Side-chain swaps in a minibinder against a bacterial ADP-ribose pyrophosphatase

The surface covered by the binder on this bacterial ADP-ribose pyrophosphatase had two chemically distinct parts: a hydrophobic helix at the N-terminus of the target, and a neighboring region rich in charged side chains. The binder was a helical protein of 67 residues.

Target sequence: MGRVWHFIKSVMGIIFRHPVTGVTIIPLLADGTIVLIRRRDTGKWALPGGMVDWGEDIFNTAQRELKEETGLNLVSLGRLVGVYSSFERDPRIHSISLLIEVTAAGNFQIKDTLEVSEVRAFSVETLPLGNLSHDNDRQLEDYLRGATVVA

Starting binder sequence: SFYDFFEDFLEENLSEEDRKLFEKVDDFLEKLFRKQGLSKFYRRMKKNYPIQFFVLFQAVLYYFKNQ

In the starting complex, binder helices 2 and 4 lay against target residues V4, W5, F7, I8, V11, M12 and I15. Binder helix 3 reached across target F16 and M51 toward the acidic D53, E65, E69 and E115. All structures and all shifts in binding described here came from computation, and none was measured. Each mutant was compared with the parent sequence, meaning the best design up to that point. Swaps always refer to binder residues.

The paired swaps R44→H and M45→F, both in helix 3, were predicted to boost binding. R44 had formed salt bridges with target D53 and E68 but lay near the like charge of target R64. Histidine avoided that neighbor, stayed against target M51 and hydrogen-bonded to D53. At position 45, phenylalanine kept target F16 and exchanged V20 and M51 for M12, while binder R43 gained a salt bridge to target E115. Reduced repulsion and aromatic packing may each have contributed, and both swaps entered the parent sequence.

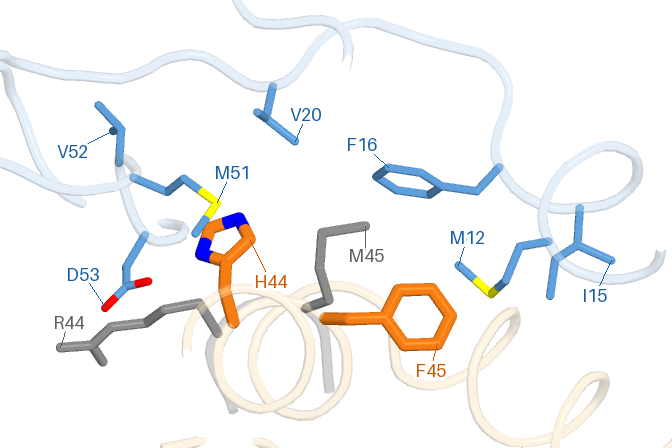
R44→H and M45→F near target M12, F16, M51 and D53, with old side chains in gray, new ones in orange and target residues in blue. Here and below, any dashes link polar atoms that lie close in one sampled model; the text counts only contacts that most of the models share.

F45→Y was disfavored by the calculation. Tyrosine met the same target residues as phenylalanine, M12 and F16, but binder Y49 lost its hydrogen bond to target H18. The added hydroxyl was probably a poor match for this nonpolar patch, so F45 was retained.

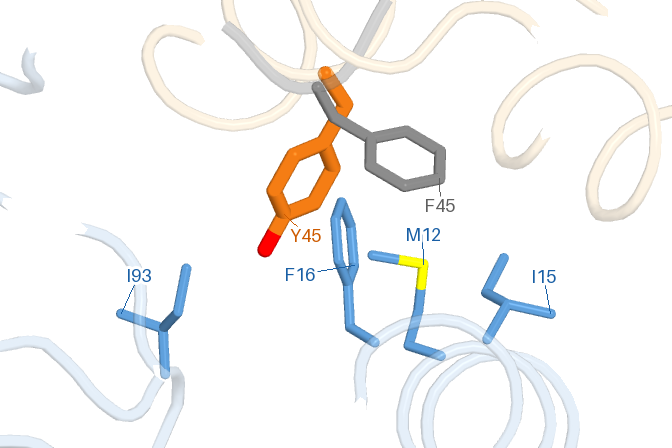
F45→Y beside target M12, I15, F16 and I93.

Combining F33→P with K40→R was predicted to be severely damaging, and no reliable bound arrangement emerged. In the parent sequence, F33 in helix 2 covered target W5, I8 and M12, while K40 in helix 3 paired with target E65 and E69. Proline removes the aromatic surface and tends to break helices, making it a plausible cause, although the bulkier arginine could not be excluded.

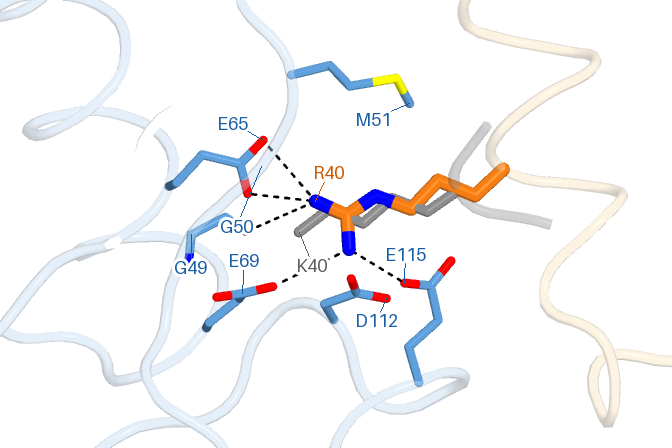
K40→R with target G49, E65, E69 and E115.

The mutant carrying L29→W and F45→H scored far below the parent sequence. In helix 2, tryptophan extended the leucine's contact with target I8 to W5 and M12, but binder F33 lost W5 and I8, and binder F28 lost target V4. H45 kept target F16 and traded M12 for a hydrogen bond to H18. The large indole may have displaced its neighbors, and histidine may have been too polar for its site.

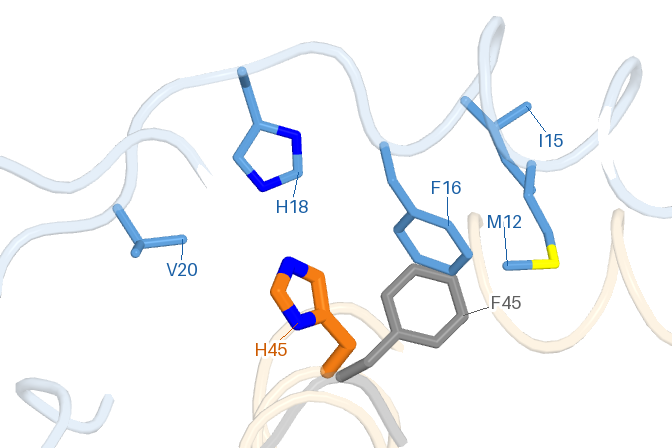
F45→H among target M12, F16 and H18.

Q36→Y together with Q52→L was predicted to diminish binding sharply. Q36, at the end of helix 2, had hydrogen-bonded to target W5 and rested against it, whereas tyrosine only grazed target R92. In helix 4, L52 added target V11 to the existing contact with I15. Binder F28 again left target V4, and F33 left W5 and I8, suggesting that poorer seating of helix 2 outweighed any new packing.

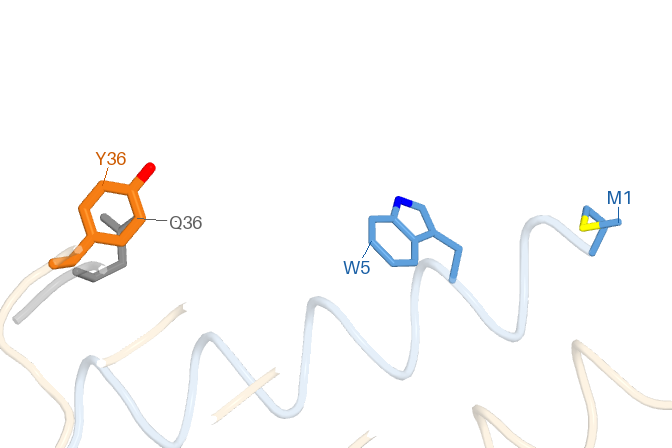
Q36→Y near target M1 and W5.

On its own, H44→K was strongly disfavored by the calculation. The histidine had contacted target M51 and D53, but with lysine the binder could not be placed with confidence. A flexible cation may have suited a site near target R64 less well than a compact, largely neutral ring, though no dependable structure was available to support that reading.

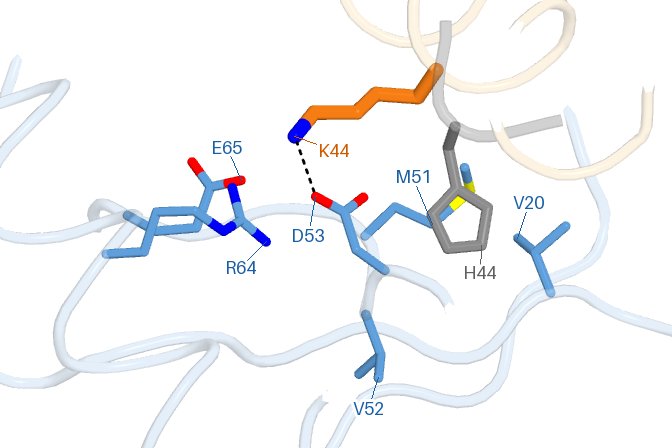
H44→K with target M51, D53, R64 and E65.

The swap Q52→R was predicted to be beneficial. Glutamine had simply leaned on target I15. Arginine preserved that contact and added hydrogen bonds to the I15 backbone and to target H18, which no longer hydrogen-bonded to binder Y49. Its long aliphatic stem and polar tip appeared well suited to the place where the target's hydrophobic helix gave way to a loop. R52 was carried forward.

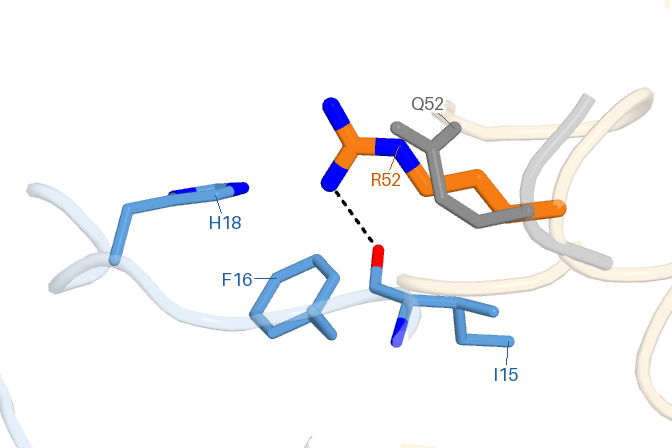
Q52→R beside target I15, F16 and H18.

Near the end of helix 4, Y63→H was predicted to be deleterious. Tyrosine had spanned target V4 and F7, while histidine reached only F7. Binder L32 also lost target V4, and binder L56 lost target M12. The smaller, more polar ring probably covered this end of the target helix less effectively.

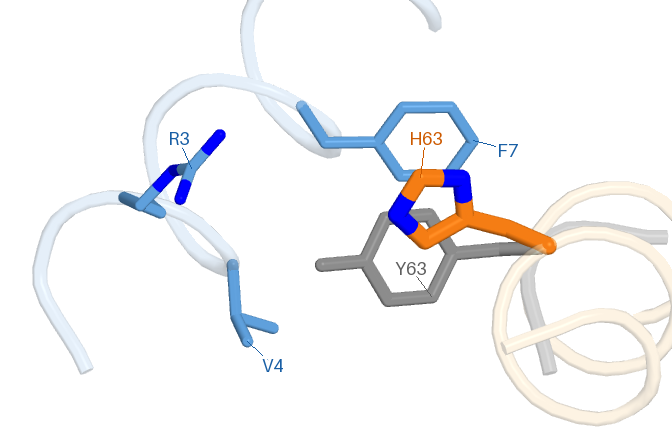
Y63→H near target R3, V4 and F7.

A mutant with D8→E and H44→R scored far below the parent sequence and yielded no trustworthy model of the complex. D8, in helix 1, had made no persistent contact with the target, and its replacement conserved the charge. The return to arginine at position 44 was therefore the likelier cause, although the starting design had formed a complex with that residue and the swaps were not separated.

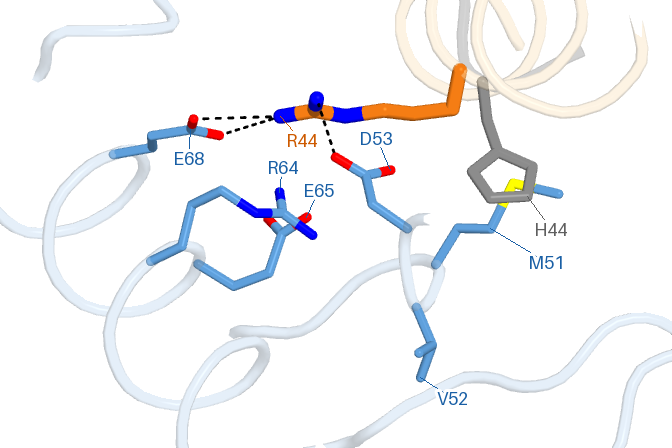
H44→R among target M51, D53, R64 and E68.

L29→H was predicted to be highly damaging. Leucine had nestled against target I8, which histidine scarcely reached. Binder L56 also lost I8 and binder L32 lost target V4, and new contacts by binder L38 and F64 did not compensate. This single swap suggested that position 29 needed a nonpolar side chain facing the target helix.

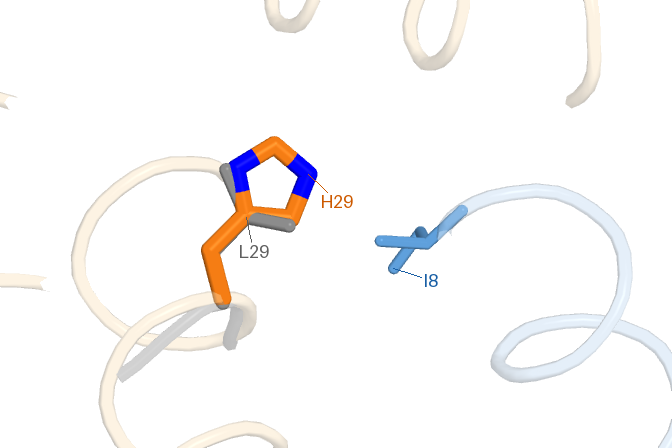
L29→H next to target I8.

The combination of L32→E and K40→S was predicted to be neutral. In helix 2, residue 32 moved from target V4 to I8. Serine gave up the lysine's salt bridges to target E65 and E69 and its hydrogen bond to the G49 backbone, instead hydrogen-bonding to target E115 through both backbone and side chain. The salt bridges may have been worth little after the cost of shedding water, or the swaps may have offset each other. The parent sequence stayed unchanged.

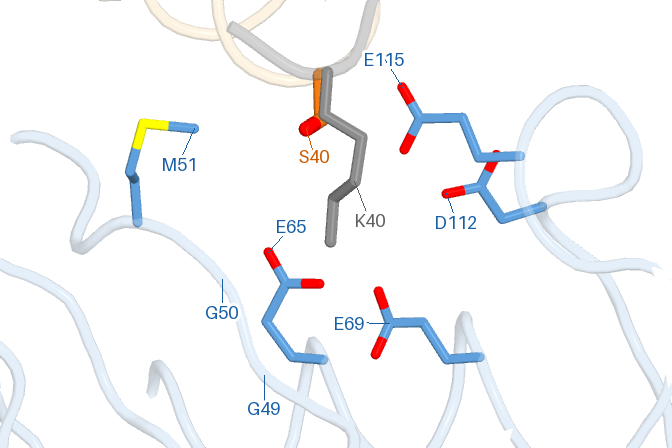
K40→S with target G49, E65, E69 and E115.

Pairing Y3→E with K40→S was predicted to be tolerated, with essentially no net change. Position 3, in helix 1, had no lasting target contact with either side chain, and S40 again turned to target E115. This strengthened the inference that a short polar residue could stand in for the lysine and its salt bridges. Neither swap was adopted.

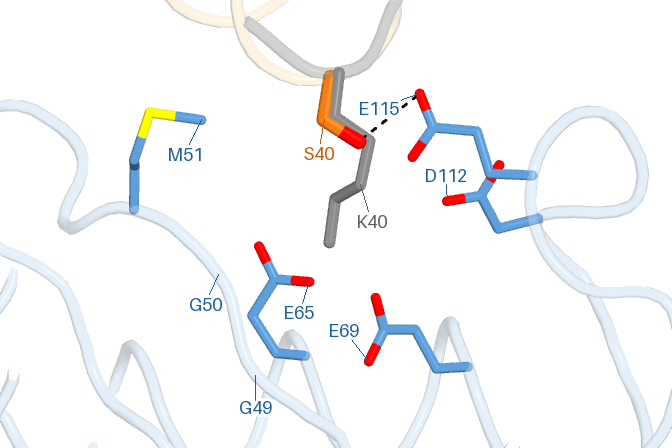
K40→S near target M51, E65, E69, D112 and E115.

The calculation strongly disfavored F45→Y combined with L56→I. Y45 retained target F16 but lost M12. In helix 4, leucine had touched target I8, V11 and M12, whereas isoleucine touched M12 and I15. Tyrosine alone had carried a smaller predicted penalty, so the β-branched isoleucine probably added to the cost, either directly or through its pairing with Y45.

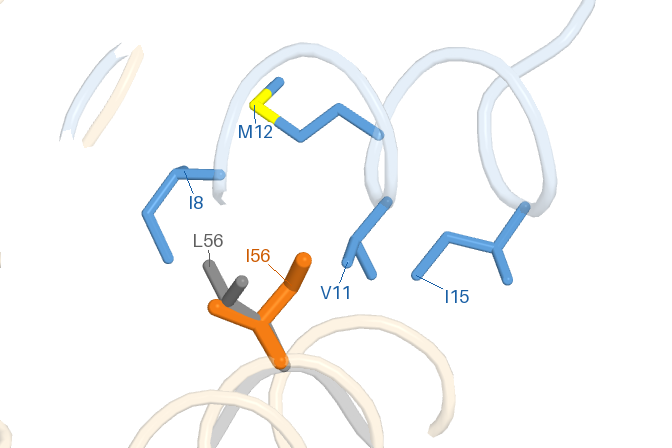
L56→I among target I8, V11, M12 and I15.

F33→Y and Q36→D, introduced together in helix 2, were predicted to diminish binding. Y33 kept target W5 and I8 but no longer reached M12. D36 remained against W5 and gained a backbone hydrogen bond to target R92, while binder L38 lost W5. A hydroxyl and a carboxylate may both have been unwelcome near this hydrophobic surface, but their shares could not be distinguished.

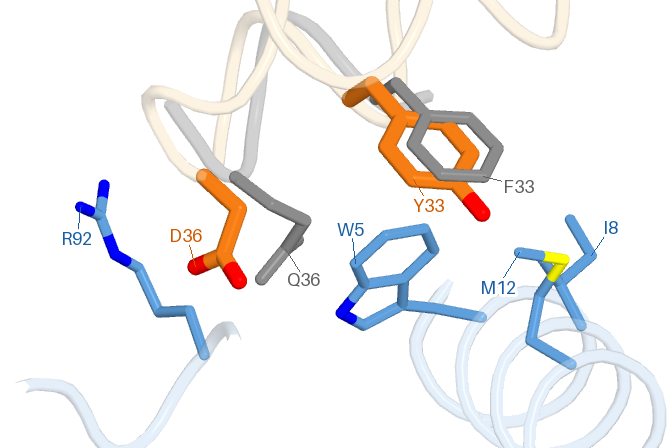
F33→Y and Q36→D with target W5, I8, M12 and R92.

L38→M with H44→R was predicted to be strongly deleterious. At the start of helix 3, methionine kept target W5 and R92 and added I93 and a backbone hydrogen bond to E115. Arginine recovered salt bridges to target D53 and E68, along with its proximity to R64. Elsewhere, binder L29 lost target I8, and binder R43 lost a salt bridge to target D112. The result fitted the other replacements of H44 by a long cation, although methionine may also have contributed.

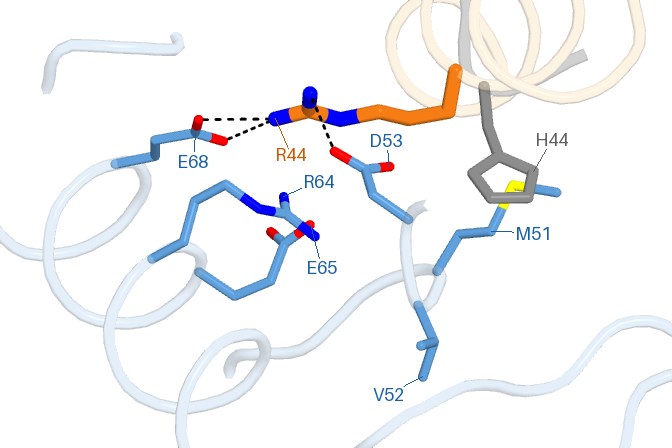
H44→R beside target M51, D53, R64 and E68.

The R52→N mutant scored below the parent sequence. Asparagine preserved the hydrogen bond to the backbone of target I15, but lost the packing against that residue and the bond to target H18, which reverted to binder Y49. The backbone bond alone thus seemed insufficient, and arginine's reach probably mattered.

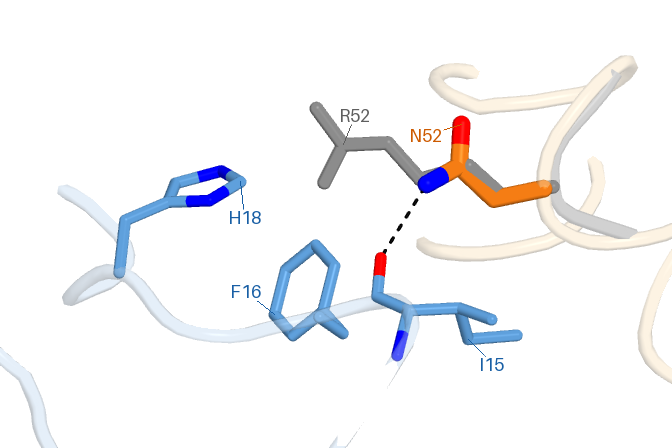
R52→N near target I15, F16 and H18.

L32→E together with V55→I was predicted to be advantageous. Residue 32 again shifted from target V4 to I8, while residue 55, in helix 4, only brushed target I15 before and after. Binder L38 gained target I93, and binder L56 lost I8. These contacts did not readily explain the improvement, and neither swap had been tested alone. Both were kept.

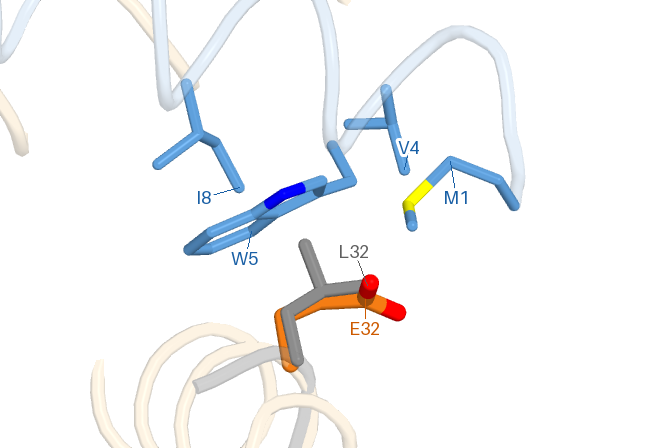
L32→E with target M1, V4, W5 and I8.

This mutant was the best design overall, carrying L32→E, R44→H, M45→F, Q52→R and V55→I. It scored far above the starting design, and its interface was predicted with confidence.

Final binder sequence: SFYDFFEDFLEENLSEEDRKLFEKVDDFLEKEFRKQGLSKFYRHFKKNYPIRFFILFQAVLYYFKNQ

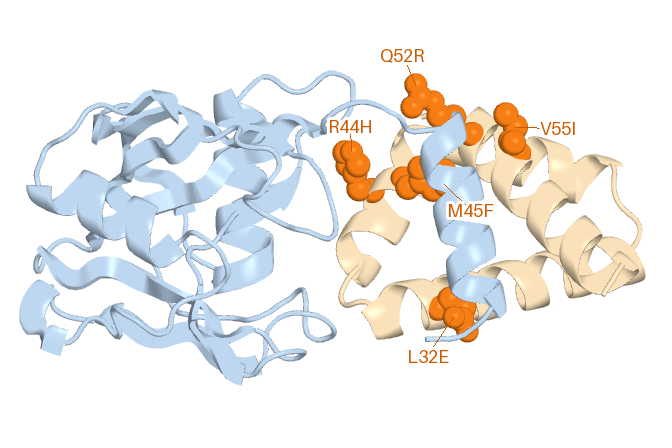
The whole final complex, with the target in pale blue, the binder in pale orange and side chains that differ from the start as orange spheres.

Taken together, the predictions favored a binder that covered the target's N-terminal helix and adjacent F16 with closely fitting hydrophobic side chains. Binder F28, L29, F33, F41, F45, L56, A59 and Y63 supplied that surface. Among the variants examined, the preferred choices were leucine at 29, phenylalanine at 45 and tyrosine at 63, while support for keeping F33, Q36 and L56 came only from paired swaps. At the polar margins, the calculation favored a compact histidine at 44, against target M51 and D53, and a long arginine at 52, reaching both target I15 and H18. Binder R43, K47 and N48 engaged the acidic region, where position 40 appeared to accept lysine or serine. E32 and I55 were favored as a pair.

The predictions argued against added polarity at binder positions 29 and 45, long cations at 44 near target R64, a shorter side chain at 52 or 63, and probably proline within helix 2. Larger residues that made new contacts were also disfavored in the mutants where binder F28 and F33 lost their packing against target V4, W5 and I8.